The target is the Listeria protein Lin0064.

Target sequence: MLNTVNGELKINDELIVHPEYQFDEFKNTKYYDGQDGIKIIYLEKIQKIDTYHYFVNLFFKEKQLYSVSLINCDQNISESNEIDRKTIHDKILSENGIQNNVSYNWGKIISEYDPRSNISSIDIFYNIR

Starting binder sequence: MNIDEKSVRILKAKFDEDEGKWFLLVVFEADGEDEHVPVKASKYFKDLTKAELKQLVEEKLAQ

Structure prediction before any mutation:
């Protein structure tokens, strides 16, 4: 999954992101389809990372990747039970020895449920320079 | 495709300040299958009704 030492995330064999990842690197992947100037990229296909499946979103700022959002979709979770997705995300982080909301020298990892929006995600934030 | 309106919901929302639009990951059930699609909305995403979300999905799929 995520390498917490160096911040590398292997989303799949063709999409491996890391601290200071640039949009020019994304252009070399099969997921590039003319998105130049677009800051928010949804991967249209569900991604399998290790044993779990996610919707994956990439967020670029000034051509540098600053965040990846992972939303687990292994289980069909109803709208009234969205907080159960937070529980799943927390379990996955724990299984990988990752403490929620811990800062690393390359960035930060957060698992969050926002009750105002009823949205749960694992967000990986990269330091921007 | 026959989208179940009540199944339509937002799983991720992010405002794009350059376009002035919300980028939304929408999930829904259609013909008994779970589906997802990214859509854009000019309206604040919490003010969108299930019917409006369904319409955005239908417009996206028609592209």
């Amino acid at each position: 999954m995520l390498n917490t030492v160096n911040g590398e995330l292997k989303i799949n064999d063709e999409l491996i992101v890391h601290p200071e990842y640039q949009f020019d690197e994304f252009k070399n992947t099969k997921y590039y389809d003319g998105q130049d100037g677009i800051k928010i990229i949804y991967l249209e296909k569900i991604q399998k990372i290790d044993t779990y499946h996610y919707f994956v979103n990439l967020f670029f700022k000034e051509k540098q990747l600053y965040s990846v959002s992972l939303i687990n979709c292994d289980q069909n979770i109803s709208e009234s039970n969205e907080i159960d997705r937070k529980t799943i995300h927390d379990k996955i982080l724990s299984e990988n020895g990752i403490q929620n909301n811990v800062s690393y020298n390359w960035g930060k990892i957060i698992s969050e449920y926002d009750p105002r929006s009823n949205i749960s995600s694992i967000d990986i934030f990269y330091n921007i320079r | 495709m026959n989208i179940d309106e009540k199944s339509v919901r937002i799983l991720k929302a992010k405002f794009d300040e350059d376009e002035g639009k919300w980028f939304l990951l929408v999930v829904f059930e259609a013909d008994g299958e779970d589906e997802h699609v990214p859509v854009k909305a000019s309206k604040y995403f919490k003010d969108l009704t299930k019917a409006e979300l369904k319409q955005l999905v239908e417009e996206k799929l028609a592209q």

Every structure and binding effect described here is a computational prediction, with no measurement behind it.

The first design mutates the starting binder, our reference, from D to A at position 16 and K to E at position 46. Our model estimates that the pair greatly diminishes binding, leaving no reliable complex. Binder D16 only grazes target I40 in the reference, while binder K46 hydrogen-bonds to the backbone of target R116 and rests against R116 and S117. Charge alone would favor glutamate beside an arginine, so the lysine's contacts may matter more than its charge, though either mutation could be responsible.

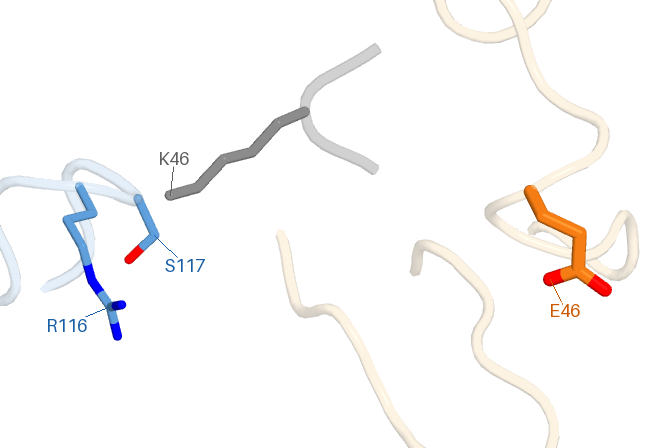
K to E at binder position 46 near target R116 and S117, overlaid on the reference pose, with the old side chain gray, the new one orange and target residues blue. The close-ups each come from a single predicted structure, whose polar contacts are dashed; a bond that most other predictions lack is treated as absent in the text.

The next design changes P to L at position 38, in the binder's third strand. Once this mutation is made, the predicted interaction is severely undermined. The proline sits against the ring of target Y42, and with leucine the model cannot settle on a placement for the binder. Both residues are hydrophobic, so shape is the likelier problem: leucine may need more room than this spot offers.

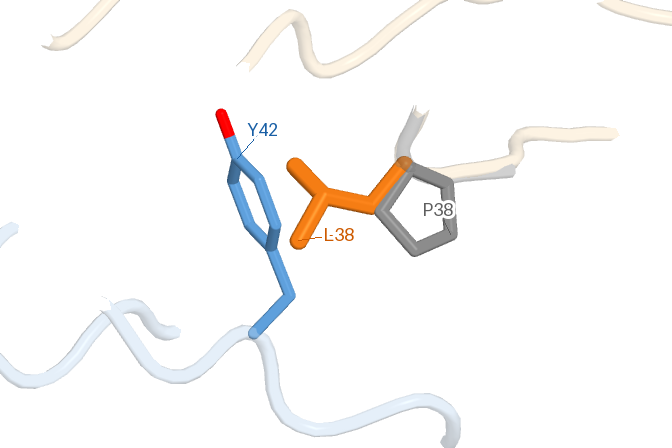
P to L at binder position 38 beside target Y42, overlaid on the reference pose.

Now take L to M at position 24 with L to N at position 25, both in the second strand. The computed outcome is a strongly destabilized complex, with no dependable binding arrangement. Binder L24 has no consistent contact with the target, but L25 lies against target Y42 and F55. A polar amide is a poor substitute for leucine against aromatic rings, which makes position 25 the main suspect without proving the case.

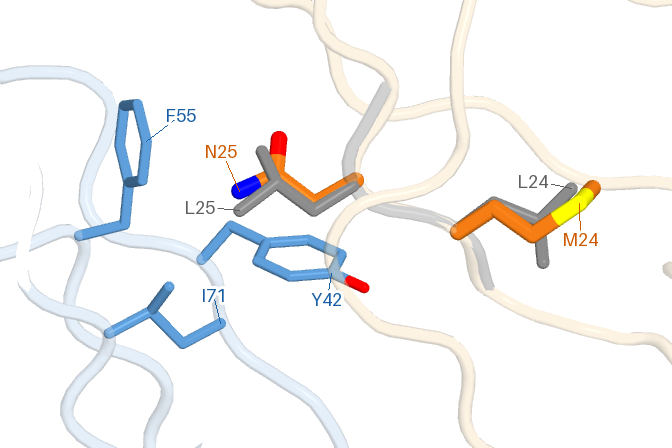
L to N at binder position 25 and L to M at 24, overlaid on the reference pose near target Y42, F55 and I71.

Another design combines H to Y at position 36 with F to A at position 45. The expected effect is that binding gets much weaker, and the binder's placement becomes uncertain. In the reference, binder H36 hydrogen-bonds to the backbone of target E44 while leaning on I46 and F55, and binder F45 touches target S117. Tyrosine moves the hydrogen-bonding group farther out and alanine removes a ring, so both sites are disturbed at once.

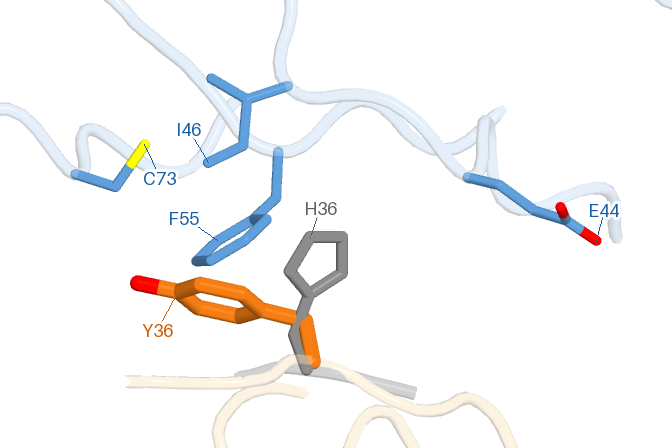
H to Y at binder position 36, overlaid on the reference pose among target E44, I46, F55 and C73.

We return to the loop residue at position 46, changing K to N and nothing else. Our model estimates that this sharply diminishes binding and yields no trustworthy complex. Like glutamate, asparagine is shorter than lysine and lacks its positive charge. A plausible reading of both designs is that the long lysine is valuable for reaching the backbone of target R116, despite the like charge nearby.

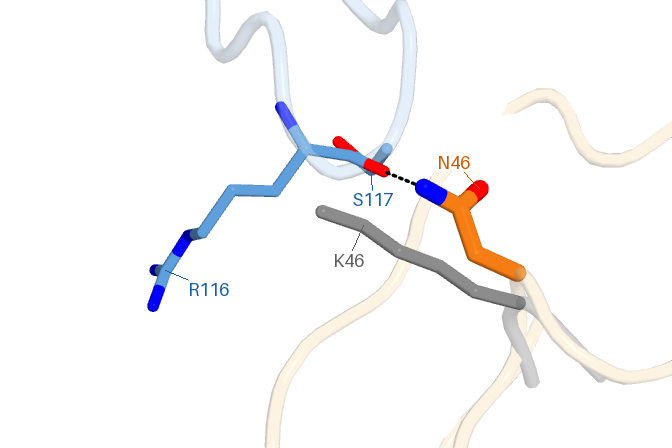
K to N at binder position 46, with target R116 and S117.

Next come two loop mutations, D to T at position 18 and F to L at position 45. Once they are made, the modelled interaction is badly undermined, and no convincing arrangement remains. Binder D18 forms a salt bridge with target K39, which neutral threonine cannot reproduce. Leucine also offers target S117 less surface than phenylalanine does. Position 45 again changes in company, so its own importance stays open.

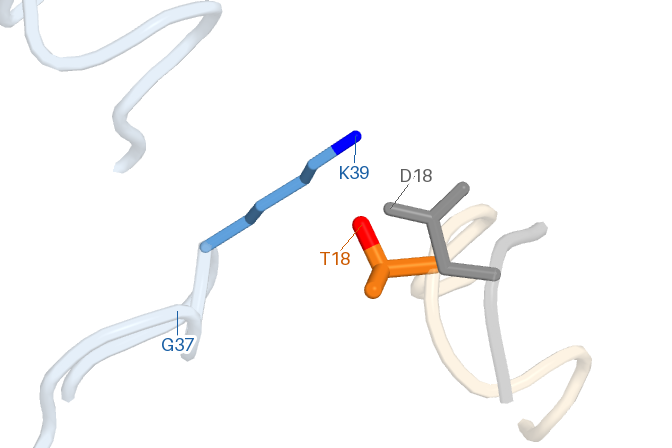
D to T at binder position 18 near target G37 and K39, overlaid on the reference pose.

Consider A to P at position 13, in the first strand, together with P to S at position 38. The predicted outcome is a more stable complex. The light contact at binder position 13 shifts from target I119 to Y42, and serine at 38 keeps the contact with Y42, consistent with that site accepting a small residue.

Elsewhere, binder R9 gains a hydrogen bond to the backbone of target N118, binder K12 settles against target Y42, and binder D16 against target I40. Meanwhile K12 loses its hydrogen bond to target S69, and binder K46 eases away from target R116 and S117. This looks like a small reseating of the binder that we cannot credit to either mutation alone. Both are kept in the new reference.

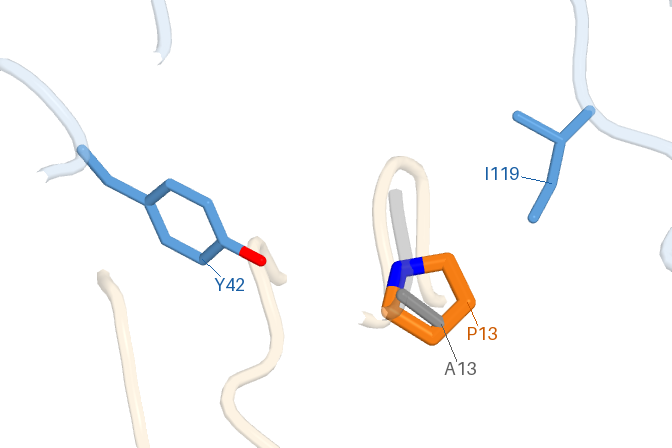
A to P at binder position 13, with target Y42 and I119.

On this background, we change L to Y at position 24. The predicted effect is far weaker binding, with no well-defined complex. Binder L24 only brushes target Y42, so the contacts explain little. Neighboring side chains in a strand point to opposite faces, and with L25 facing the target, L24 may support the binder's own core, where tyrosine could fit poorly.

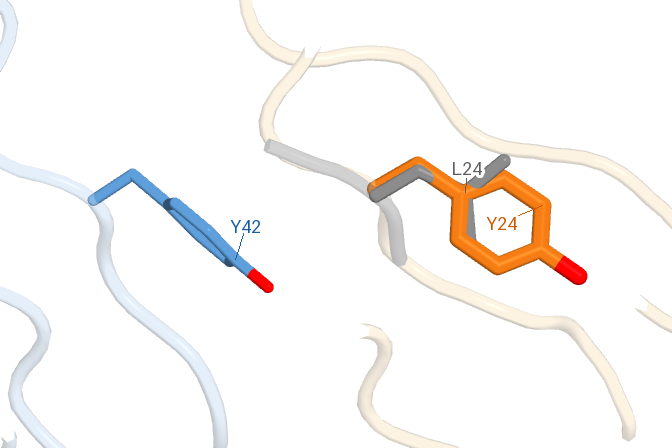
L to Y at binder position 24, with target Y42.

The following design has L to I at position 25 and V to W at position 27. Our model estimates that binding is greatly diminished, and it cannot place the binder with any certainty. In the reference, both binder residues meet target F55, and L25 also meets Y42. Isoleucine branches closer to the backbone and tryptophan is much larger than valine. Either could spoil the fit, suggesting that hydrophobicity alone is not enough on this patch.

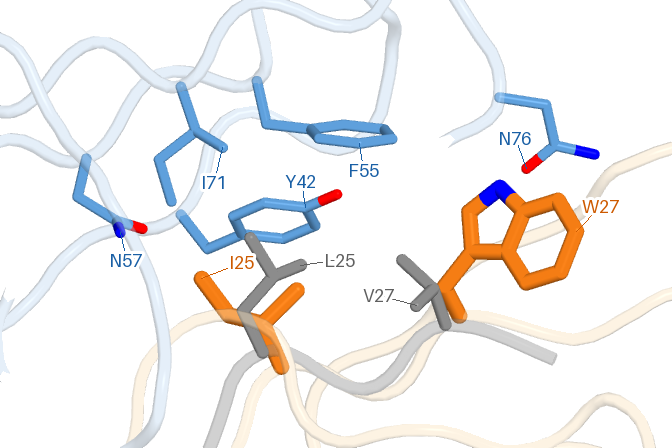
L to I at binder position 25 and V to W at 27, with target Y42, F55, N57, I71 and N76.

Now we change D to L at position 34, in the third strand. Once this is done, the predicted interaction is weakened. Both side chains merely skim target N76. Binder K12 recovers its hydrogen bond to target S69, but binder V27 loses contact with target F55. Leucine seems to gain nothing beside a polar asparagine, and the cost may come indirectly from loosening the hydrophobic patch.

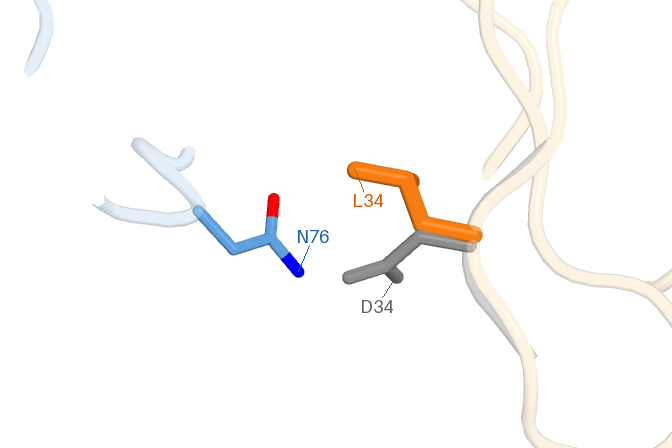
D to L at binder position 34, with target N76.

Changing F to Y at position 23 adds just a hydroxyl to the second strand. The computed outcome is a strongly destabilized complex. Yet tyrosine, like phenylalanine, lies against target I40 and Y42 and keeps a backbone hydrogen bond to Y42. Binder D16 loses contact with target I40, while binder K12 and K46 regain their contacts with target S69 and R116, respectively. These shifts do not account for so large an effect, though the hydroxyl may be costly to bury.

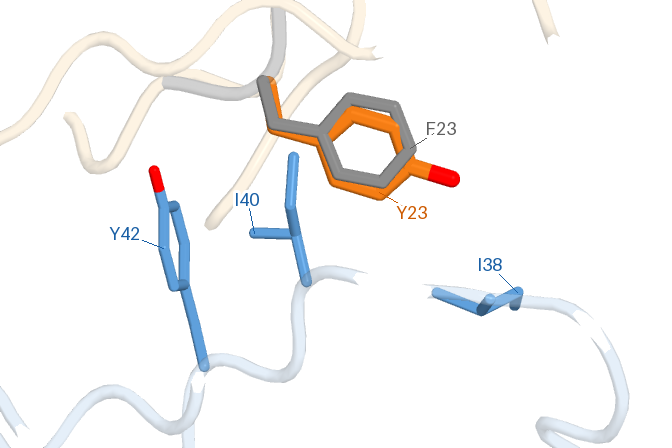
F to Y at binder position 23, with target I38, I40 and Y42.

Two first-strand mutations follow, R to P at position 9 and K to R at position 14. The expected effect is that binding gets much weaker, with no credible placement of the binder. In the reference, binder R9 hydrogen-bonds to the backbones of target I77 and N118, rests on E79 and forms a salt bridge with E82, though it is also near the positive R85. Proline cannot supply these polar contacts and may distort the strand. Binder K14 lies against target I40 and F59, where arginine's broader tip could add to the trouble.

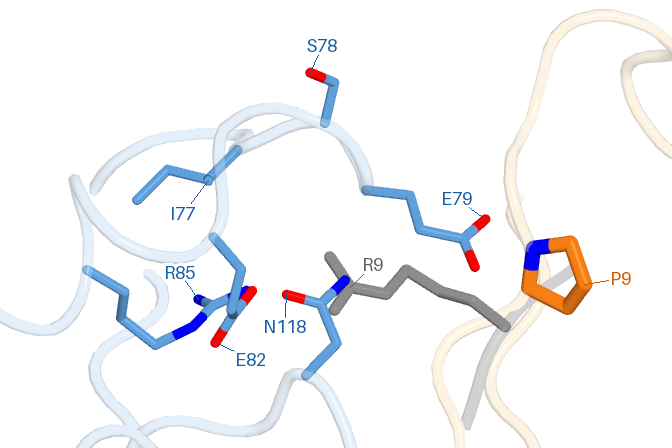
R to P at binder position 9, overlaid on the reference pose near target I77, S78, E79, E82, R85 and N118.

In the same strand, we try K to R at position 12 and D to S at position 16. Our model estimates that these greatly diminish binding, leaving the complex unresolved. Binder K12 makes a backbone hydrogen bond to target Y42 and fits among Y42, F59 and I71, while binder D16 touches target I40. Arginine keeps the charge but may crowd its neighbors, although we cannot separate that from the effect of the serine.

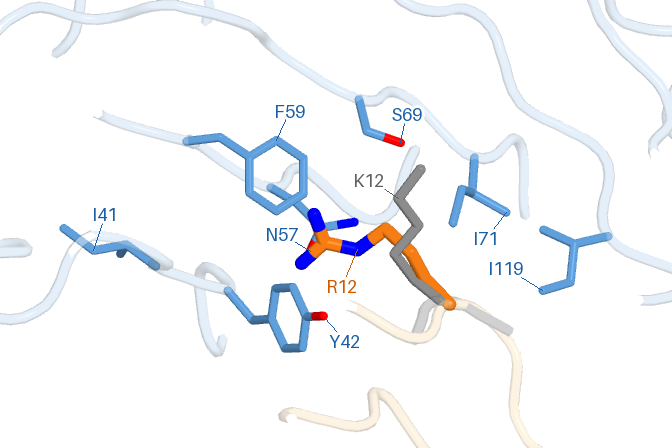
K to R at binder position 12, overlaid on the reference pose among target I41, Y42, N57, F59, S69, I71 and I119.

The next design changes E to K at position 58, in the binder's helix. Once this mutation is made, the predicted interaction is strengthened. Neither residue makes a lasting contact with the target, so the interface offers no direct explanation. The charge reversal might act through long-range electrostatics or the binder's own fold. K58 joins the reference.

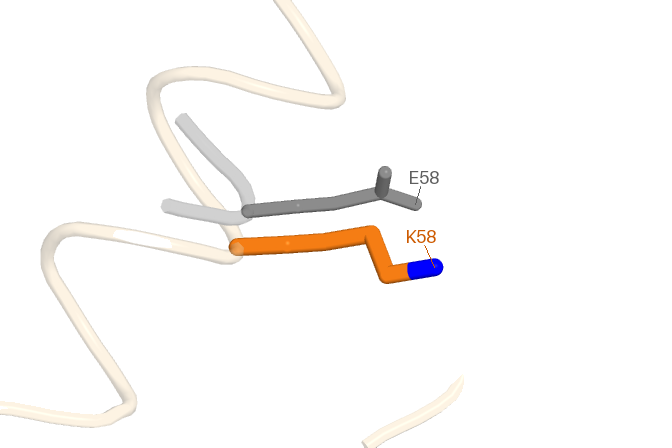
E to K at binder position 58, with no target residue near enough to be drawn.

We revisit H to Y at position 36, this time as a single mutation. The modelled outcome is a severely destabilized complex with no dependable geometry, so this mutation needs no help from position 45 to do harm. Histidine probably suits the site because one compact ring can both bond to the backbone of target E44 and fit against I46 and F55. Tyrosine is aromatic too, but appears too long to do both.

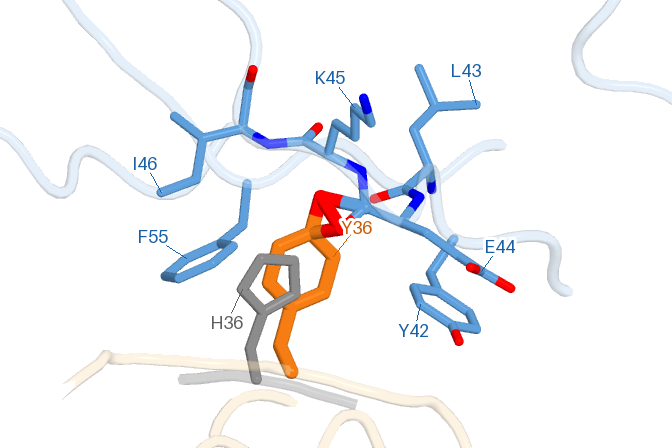
H to Y at binder position 36, with target Y42, L43, E44, K45, I46 and F55.

Back in the first strand, we change K to N at position 12. The predicted effect is that binding gets much stronger. Asparagine keeps the backbone hydrogen bond to target Y42 and the contacts with Y42 and I71. It gives up target F59 but adds a further hydrogen bond to Y42. A short, neutral amide plausibly suits these partly hydrophobic surroundings better than a long, charged side chain.

The neighbors adjust too. Binder K14 trades target F59 and Y66 for contact with N57 and a hydrogen bond to S69. Binder L11 reaches target R85, and binder R9 loses its bond to target N118. This design becomes the reference.

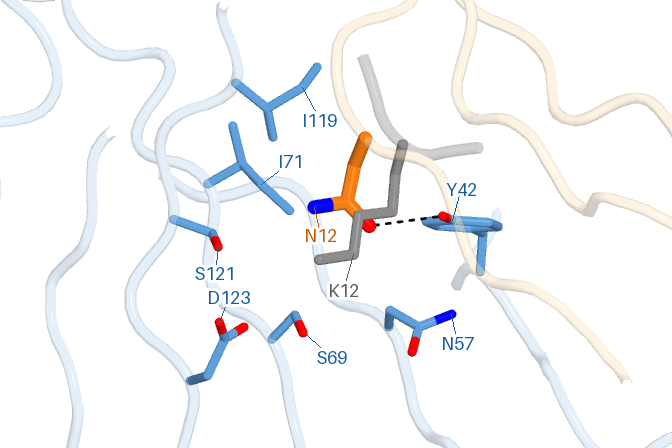
K to N at binder position 12, with target Y42, N57, S69, I71, I119, S121 and D123.

At the same position, we now go from N to G. Our model estimates that this drastically diminishes binding, and no reliable complex forms. Glycine has no side chain to offer target Y42 and I71, and its flexibility may loosen the strand that bonds to Y42. Asparagine's advantage therefore seems to come from the contacts it makes as well as from its modest size.

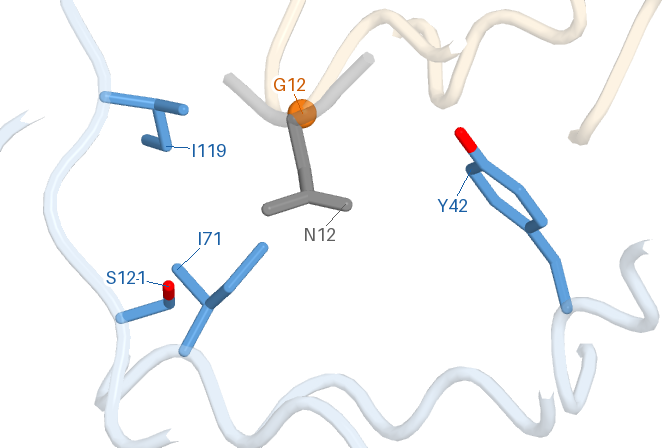
N to G at binder position 12, with target Y42, I71, I119 and S121.

Another design changes D to H at position 18. Once this is done, the computed interaction is heavily undermined. Aspartate lies against target K39 and forms a salt bridge with it, whereas histidine loses both interactions and only grazes target G37. This single mutation agrees with the earlier design containing threonine, and suggests that the loop needs a negative charge here.

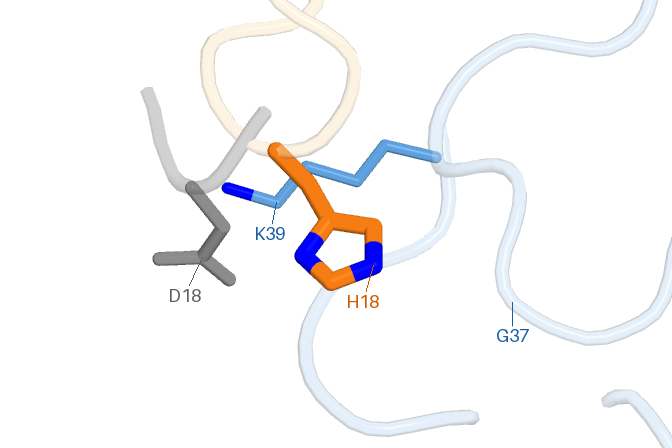
D to H at binder position 18, with target G37 and K39.

We also try F to N at position 15 with L to E at position 25. The predicted outcome is a greatly destabilized complex, with the binder's position left in doubt. Binder F15 only skims target I40 and F59, though it may help the binder fold. Glutamate at 25 would press a charge against target Y42 and F55. Every design that replaces L25 fares poorly, but each carries a second mutation, so the case for leucine remains indirect.

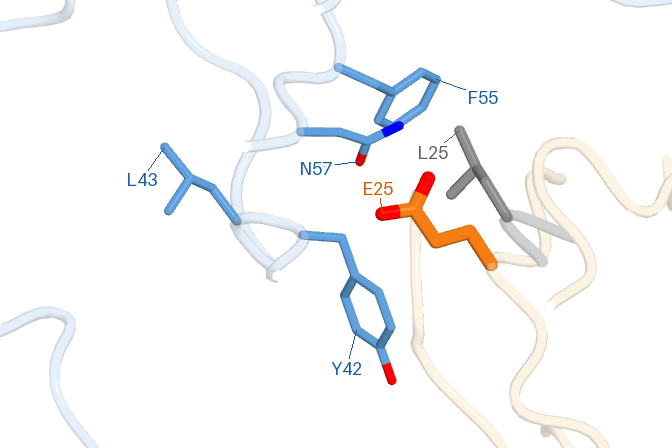
L to E at binder position 25, with target Y42, L43, F55 and N57.

The best design overall carries K to N at position 12, A to P at 13, P to S at 38 and E to K at 58. It is predicted to bind far better than the starting design, with a confidently modelled interface.

Final binder sequence: MNIDEKSVRILNPKFDEDEGKWFLLVVFEADGEDEHVSVKASKYFKDLTKAELKQLVKEKLAQ

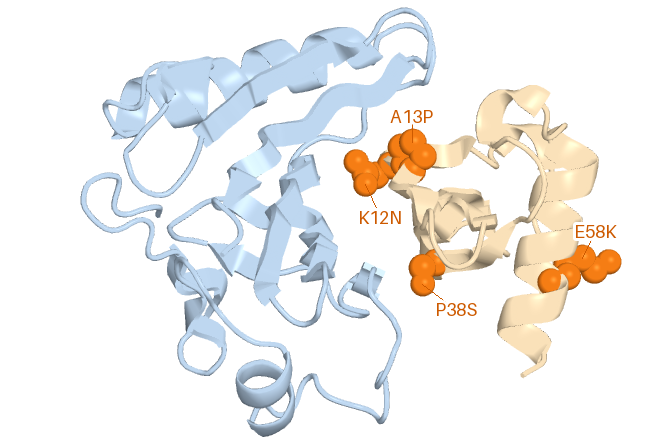
The whole final complex, with the target pale blue, the binder pale orange and the side chains that differ from the start as orange spheres.

The predictions favor a binder that fits closely over target I40, Y42 and F55, using F23, L25 and V27 as a hydrophobic center, with L11 also against F55. Target Y42 is the hub: it makes backbone hydrogen bonds with binder positions 12 and 23 and also contacts binder S38. Position 12 does best with a compact, neutral hydrogen-bonding side chain, asparagine, and position 36 favors histidine, which pairs contact with target I46 and F55 with a bond to the E44 backbone.

Around this center, the predictions favor aspartate at binder position 18 for target K39 and lysine at 46 for the backbone of target R116. The final model also pairs binder R9 with target E82, binder K14 with target S69 and D123, and binder K50 with target E79, although none of these binder residues is tested alone. P13 and S38 are supported only as a pair, and K58 is predicted to help without any direct contact.

The computed results argue against leucine at binder positions 34 and 38, tyrosine at 23, 24 or 36, glycine at 12, and removing the charges at 18 and 46. Less directly, they warn against polar residues at 25, extra bulk at 27 and proline at 9.